# Nanobody recognition of a PTS EIIA domain

Target, a PTS EIIA type-2 domain-containing protein from Marinilactibacillus: MERDGTKALRKYVEVSFSNFNTDKMKLIEEIAEVISIWLDNESDAQTIAKGIKEREALSTTGFGNGFAIPHGKIEGLESPILAVFKLEKEVEWDSLDDEAITQLFIILVPVDEAQDTHLALLSTLSYHLMDEEVQRKINEITENEEMNRFIEMIFKKGR

Starting nanobody: QVQLVESGGGLVQAGGSLRLSCAASGRILSTDVIGWFRQAPGKEREIVGAIIWSGVSAYYADSVRGRVTISRDYAQNTVYLQMNSLKPEDTAVYYCAAMSLAVFLSQEGLDENAYWGQGTQVTVSS

The predicted pose of the binder on its target:
């Protein structure tokens, strides 16, 4: 357990996800099913999808070059998670640069998680994902273990 | 650190056009998000659209998509909102705001974590 008062960030990755859907809301349901399985139903898929959809309804989480950071506050979740998907099919996301998404970095936090912690996770991740060299490396990664190590390196650096 | 001033509001007839300006004094980082928001009487503030300062395209809310365009002028440090085919339901105070990408993504604490202009009134008569 880390001394700075943050819970350990649990990570789950799938760098070769064969998505069925190219519609944003249906894709959110599709990935929520996978995440619920990864979490051994700690939170069910419907609850996960609801949390992500509620945030996405406010404005886009797609910020450029095929990347988005969907996120939400999830009932029943024990600690924060990062779920990473590299999609085989592009998905429309109404991104800030008007491009379709193939890279999803999903942050889920417990409903009682402190706002400062949630914002810090988003800040660290978005800072690095805006870096074109980081984007290029992520695009080149084809193995789940390699992605896990790369993400660990990013969060060790912080900002 | 940055101050924003909106201008260009006014009274316009339905079907008309209006161009709003958001002039910034101070530094806008290339990765900052500049957004246009509006608030009608008795309603919550809502996004109209947003751009990344260095970006080439913009996001638009569904309610205005196809009728508005966001652009910017780097030399004048200004962002514009061109509004066409205006409807009475577009009547609102329009605000521009500057924020980090993380603040934009969070959609929480915008009042205290973004820099806001004072707003400009747009009134669309039937």
């Amino acid at each position: 357990m880390e001394r700075d008062g943050t819970k350990a960030l649990r990570k789950y990755v799938e760098v070769s996800f064969s998505n069925f859907n190219t519609d944003k809301m249906k894709l959110i349901e599709e990935i929520a099913e996978v995440i619920s399985i990864w979490l051994d139903n700690e939170s069910d898929a419907q609850t996960i999808a609801k949390g992500i959809k509620e945030r996405e309804a406010l404005s886009t989480t797609g910020f450029g070059n095929g990347f988005a950071i969907p996120h939400g506050k999830i009932e029943g979740l024990e600690s924060p998670i990062l779920a990473v998907f590299k999609l085989e099919k592009e998905v429309e996301w109404d991104s800030l640069d008007d491009e379709a998404i193939t890279q999803l970095f999903i942050i889920l936090v417990p409903v009682d998680e402190a706002q400062d912690t949630h914002l810090a996770l988003l800040s660290t991740l978005s800072y690095h994902l805006m870096d074109e060299e980081v984007q290029r490396k992520i695009n080149e990664i084809t193995e789940n273990e390699e992605m896990n190590r790369f993400i660990e390196m990013i969060f060790k650096k912080g900002r | 650190q940055v101050q924003l001033v909106e201008s260009g509001g006014g009274l316009v007839q339905a079907g008309g056009s209006l161009r709003l300006s958001c002039a910034a004094s101070g530094r806008i980082l290339s990765t900052d998000v500049i957004g246009w928001f509006r608030q009608a009487p008795g309603k919550e503030r809502e996004i109209v659209g947003a751009i990344i300062w260095s970006g080439v395209s913009a996001y638009y809310a569904d309610s205005v998509r196809g009728r508005v365009t966001i652009s910017r002028d780097y030399a004048q440090n200004t962002v514009y909102l061109q509004m066409n085919s205006l409807k009475p339901e577009d009547t609102a105070v329009y605000y521009c705001a500057a924020m980090s990408l993380a603040v934009f993504l969070s959609q929480e604490g915008l009042d205290e974590n973004a820099y806001w202009g004072q707003g400009t009134q747009v009134t669309v008569s039937s």

The site combined hydrophobic target residues (Phe63, Leu96, Met130) with a polar loop (Ser59 to Thr61) and charged groups (Arg55, Lys73, Asp94). The binder met it mainly through its CDR2 and CDR3 loops. Numbering is sequential along each chain and follows no antibody scheme. All structures and binding outcomes were predictions drawn from a modeled interface, and none was measured.

## The Met130 patch

The first variant changed binder leucine 101 to threonine, and computed binding went down sharply. Leucine had rested against target Phe63, Ser126 and Met130, whereas threonine reached only Met130. The shorter, more polar side chain probably left this largely hydrophobic patch poorly covered.

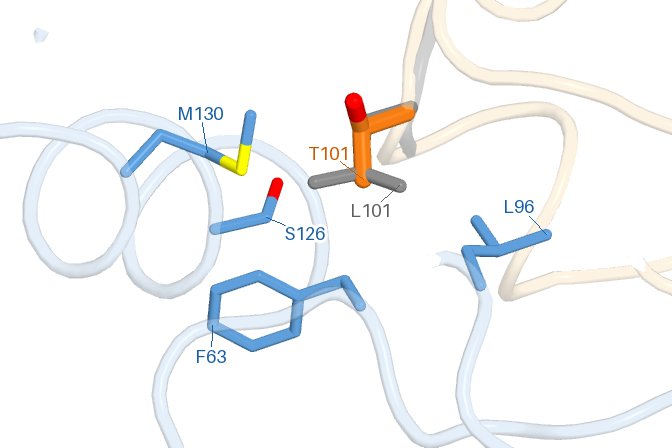
Binder leucine 101 (gray) to threonine (orange), with target Phe63, Leu96, Ser126 and Met130 in blue. The close-ups each come from a single predicted structure, whose polar contacts are dashed; some don't hold up in repeat predictions, and the text doesn't count them.

Changing binder isoleucine 52 to leucine was predicted to boost binding, and the edit was carried forward. Isoleucine had touched target Leu96 and Met130, while leucine kept only Met130. Elsewhere, binder Phe104 gained target Thr60, and binder Tyr59 lost target Leu96. Moving the side-chain branch may have let neighboring residues settle better.

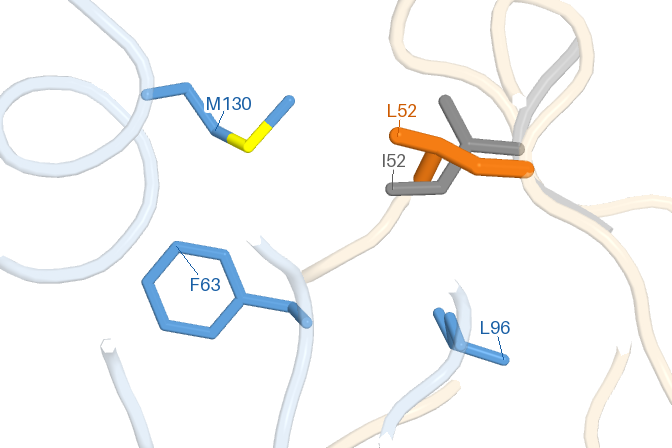
Isoleucine 52 to leucine, with target Phe63, Leu96 and Met130.

## CDR2 and the Asp94 loop

The next variant combined binder tyrosine 59 to arginine with glycine 109 to arginine, and was inferior by the score. Arg59 gave up tyrosine's packing against target Ser59 and Thr60, but touched Leu96 and formed a salt bridge and a backbone hydrogen bond with Asp94. Binder Arg65 lost its own bridge to that aspartate, so one charge pair seemingly just replaced another. Position 109 only grazed target Gln115 before and after. Neither edit was tested alone.

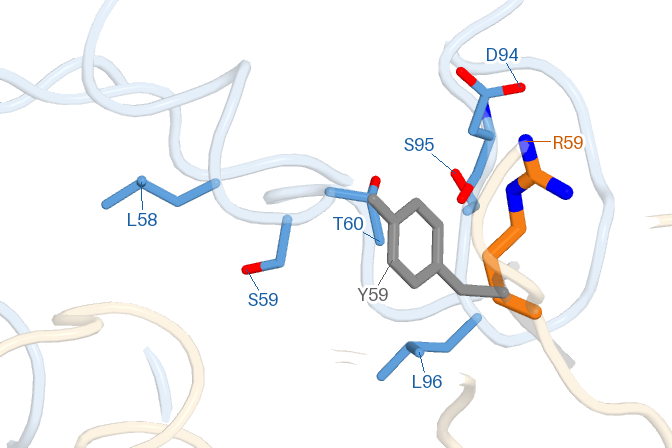
Tyrosine 59 to arginine, with target Ser59, Thr60, Asp94 and Leu96.

With binder serine 57 changed to glycine, predicted binding was stronger, making this the best design so far. Serine's packing against target Asp97 and Asp98 mostly disappeared. In exchange, binder Ala58 formed a backbone-to-backbone hydrogen bond with target Leu96, which binder Tyr59 also touched again. Removing the side chain plausibly let the two backbones pair.

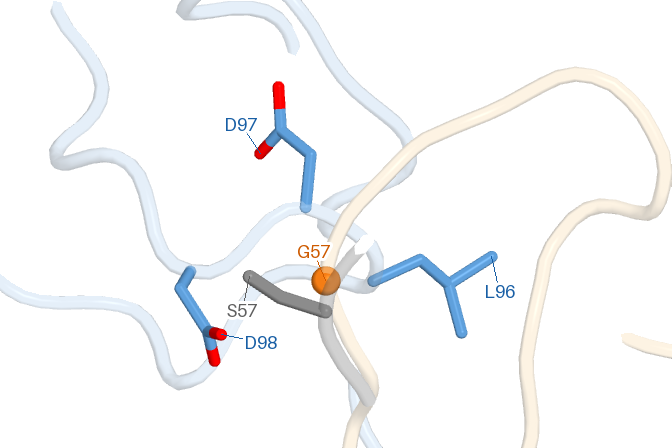
Serine 57 to glycine, with target Leu96, Asp97 and Asp98.

Binder alanine 58 to isoleucine, together with tyrosine 59 to phenylalanine, was predicted to be severely damaging. Ile58 kept the backbone bond. Phe59, lacking tyrosine's hydroxyl, held target Ser59 and Thr60 but lost Asp94 and Leu96, and binder Leu52 left target Met130. The added bulk, the missing hydroxyl or both could have been responsible.

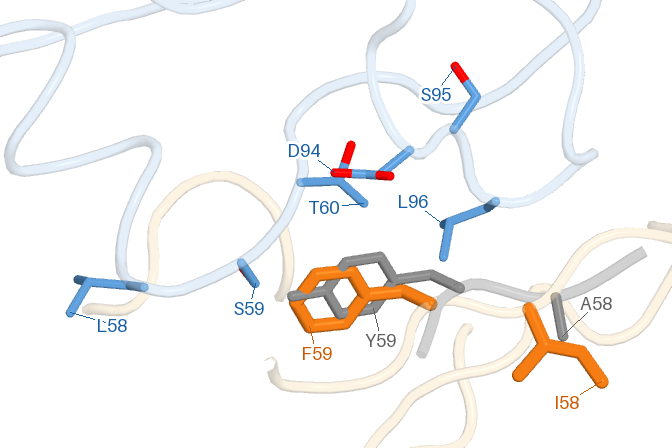
Alanine 58 to isoleucine and tyrosine 59 to phenylalanine, with target Ser59, Thr60, Asp94 and Leu96.

Changing binder tyrosine 59 to aspartate made predicted binding far weaker. Of the ring's target partners, Ser59, Thr60, Asp94 and Leu96, only Thr60 remained in packing contact. The new carboxylate also lay near target Asp94, probably adding repulsion to the loss of surface.

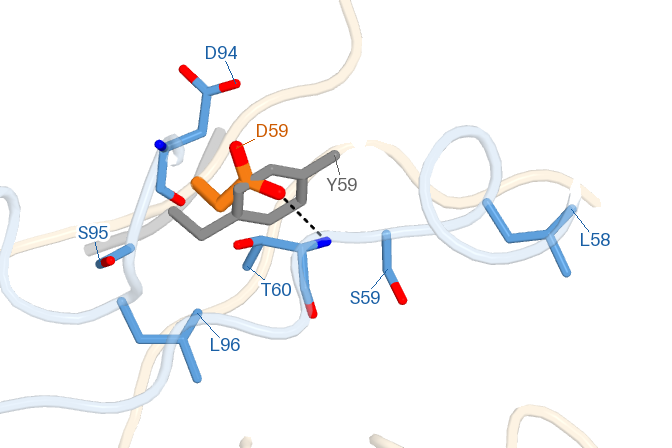
Tyrosine 59 to aspartate, with target Ser59, Thr60, Asp94 and Leu96.

## Around Phe63 and Leu96

A variant changing binder leucine 101 to arginine was far inferior by the score. Arginine still lay against target Phe63 and Met130 and added a hydrogen bond to the Phe63 backbone, but lost Ser126. Binder Thr31 and Leu52 both came away from target Met130. The new bond apparently could not repay the cost of placing a charge among hydrophobic groups.

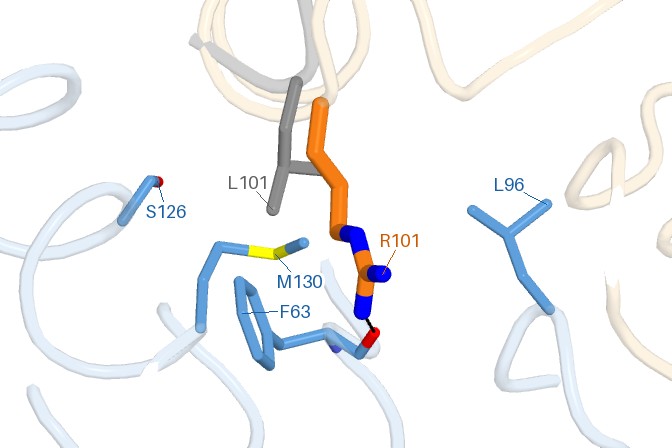
Leucine 101 to arginine, with target Phe63, Ser126 and Met130.

Computed binding went down steeply on changing binder alanine 58 to leucine. The backbone bond to target Leu96 survived, but binder Tyr59, Phe104 and Leu105 lost target Leu96, Thr60 and Ile69, respectively. The larger side chain added no contact and may have disturbed how the binder sat.

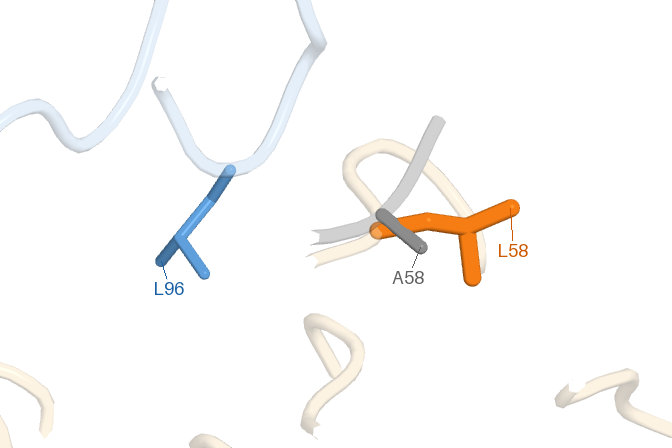
Alanine 58 to leucine, with target Leu96.

## The rim of the interface

Binder valine 56 to glycine was predicted to be tolerated, with essentially no change, and was not kept. Valine had only brushed target Leu96 and Asp97, and glycine made no lasting contact. Binder Tyr59 lost target Leu96 without evident cost, so that contact alone did not explain other outcomes.

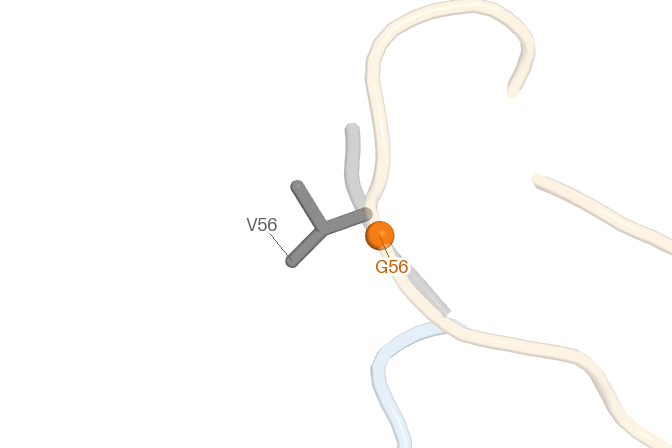
Valine 56 to glycine, with no target residue near enough to be drawn.

Changing binder glutamate 108 to aspartate left computed binding about level, and glutamate stayed. The shorter acid lost the salt bridge to target Lys73 and merely skimmed Gln115. That bridge probably contributed little, as is common where water competes for charged groups.

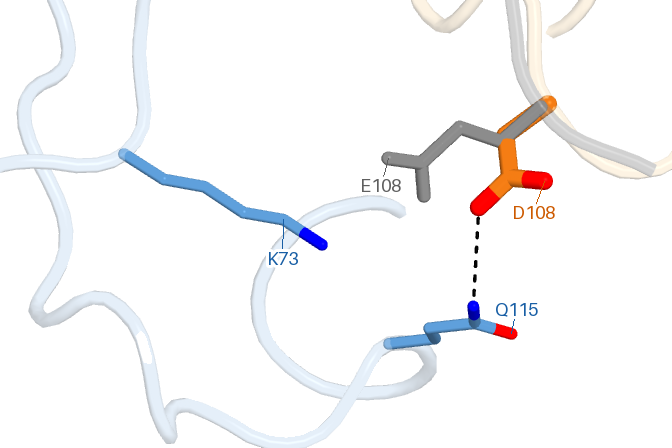
Glutamate 108 to aspartate, with target Lys73 and Gln115.

In CDR1, binder valine 33 to isoleucine was roughly equivalent by the score and was not carried forward. Both residues made only glancing contact with target Leu96, so the extra carbon apparently found nothing to fill.

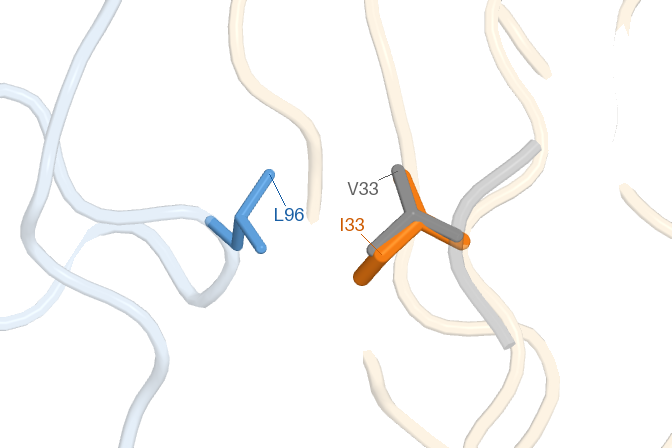
Valine 33 to isoleucine, with target Leu96.

## The Arg55 helix and neighboring surfaces

Binder glutamine 107 to methionine, paired with asparagine 113 to leucine, was predicted to be advantageous, and both edits joined the best design so far. Methionine preserved glutamine's packing against target Arg55 and Leu58, and replaced its hydrogen bond to Ser59 with further packing. Leu113 lightly touched target Gln115 and Leu119, where asparagine had made no stable contact. A flexible nonpolar chain may have suited target Leu58 and the hydrocarbon stem of Arg55, but neither edit could be credited alone.

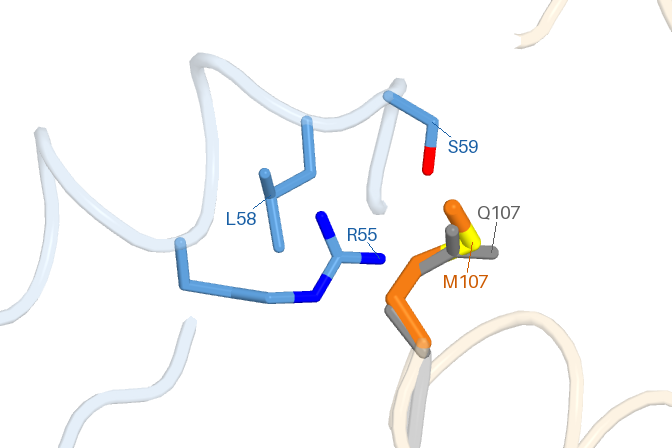
Glutamine 107 to methionine, with target Arg55, Leu58 and Ser59.

Back in CDR2, binder alanine 58 to valine was predicted to diminish binding. The backbone bond to target Leu96 persisted, and the contacts offered no explanation. Taken with the leucine and isoleucine variants, the result suggested little tolerance for a larger side chain here.

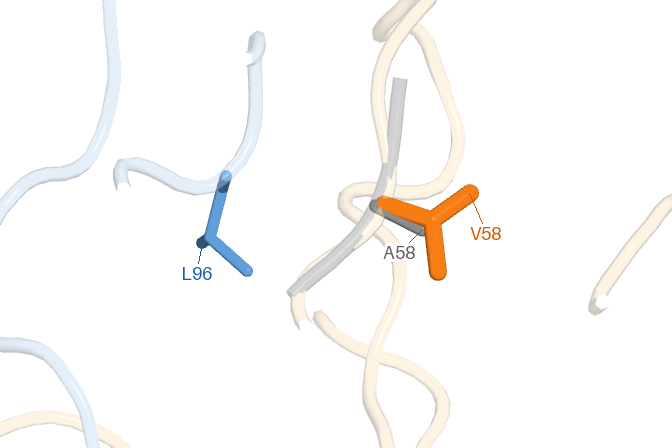
Alanine 58 to valine, with target Leu96.

A variant joining binder alanine 102 to leucine with methionine 107 to glutamine had weaker predicted binding. Leu102 kept alanine's contact with target Ser123 and added Leu122, while Gln107 restored the hydrogen bond to target Ser59. However, binder Leu52 lost target Met130, and binder Leu101 lost target Ser126. Crowding by leucine and the loss of methionine were both plausible causes.

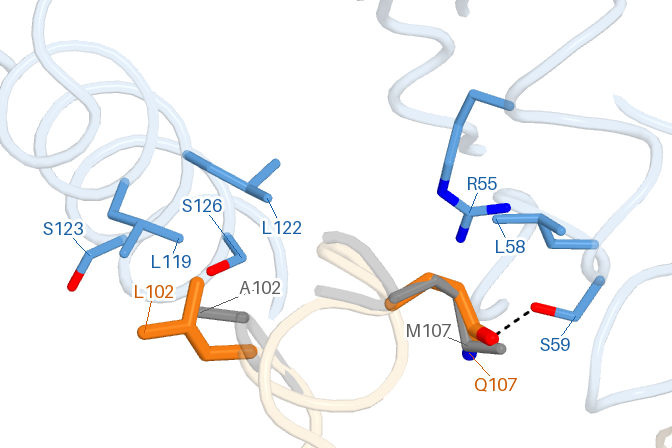
Alanine 102 to leucine and methionine 107 to glutamine, with target Arg55, Leu58, Ser59, Leu122 and Ser123.

Changing binder leucine 52 to arginine and methionine 107 to glycine sent computed binding far down. Arg52 retained target Met130, added Leu96 and hydrogen-bonded to the Phe63 backbone. Gly107 surrendered nearly all of methionine's packing against target Arg55, Leu58 and Ser59. A charge in the hydrophobic patch, an uncovered helix surface or both may have outweighed the new contacts.

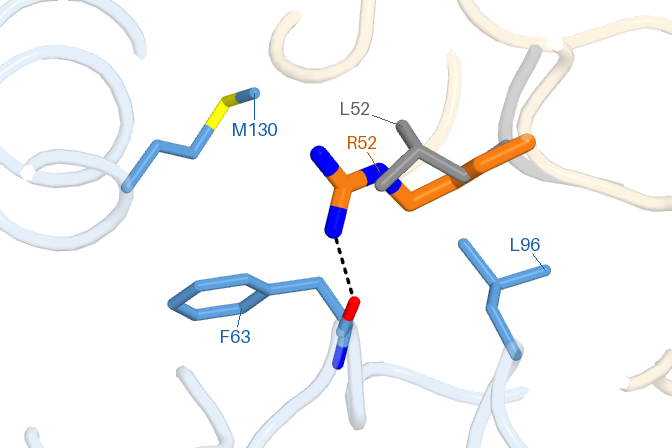
Leucine 52 to arginine, with target Phe63, Leu96 and Met130.

## The interface as a whole

The best design overall carried isoleucine 52 to leucine, serine 57 to glycine, glutamine 107 to methionine and asparagine 113 to leucine. Its predicted binding was far stronger than that of the starting nanobody, and its interface was modeled with confidence.

Final nanobody: QVQLVESGGGLVQAGGSLRLSCAASGRILSTDVIGWFRQAPGKEREIVGAILWSGVGAYYADSVRGRVTISRDYAQNTVYLQMNSLKPEDTAVYYCAAMSLAVFLSMEGLDELAYWGQGTQVTVSS

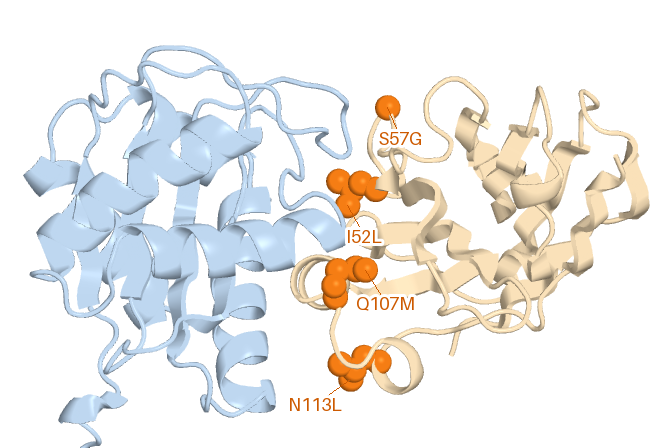
The final complex, with the target pale blue, the binder pale orange and side chains that differ from the start as orange spheres.

The predictions favored nonpolar cover for the target's Met130 patch, supplied by leucines at binder positions 52 and 101. Along the target's Asp94 loop, they favored small residues, binder Gly57 and Ala58, followed by Tyr59, whose ring spanned two target loops. In CDR3, they favored Met107 against the target's Arg55 helix, in combination with Leu113. Binder Phe104 and Leu105 supplied packing and backbone hydrogen bonds, and Arg65 paired with target Asp94, although these three were never varied.

The changes to avoid, by the same predictions, were polar or charged residues at the hydrophobic patch, added bulk at binder position 58 and replacement of Tyr59, particularly by an acid. The edits tried at binder positions 33, 56 and 108 mattered little. Variants that gained a hydrogen bond or salt bridge while disrupting hydrophobic packing were generally disfavored.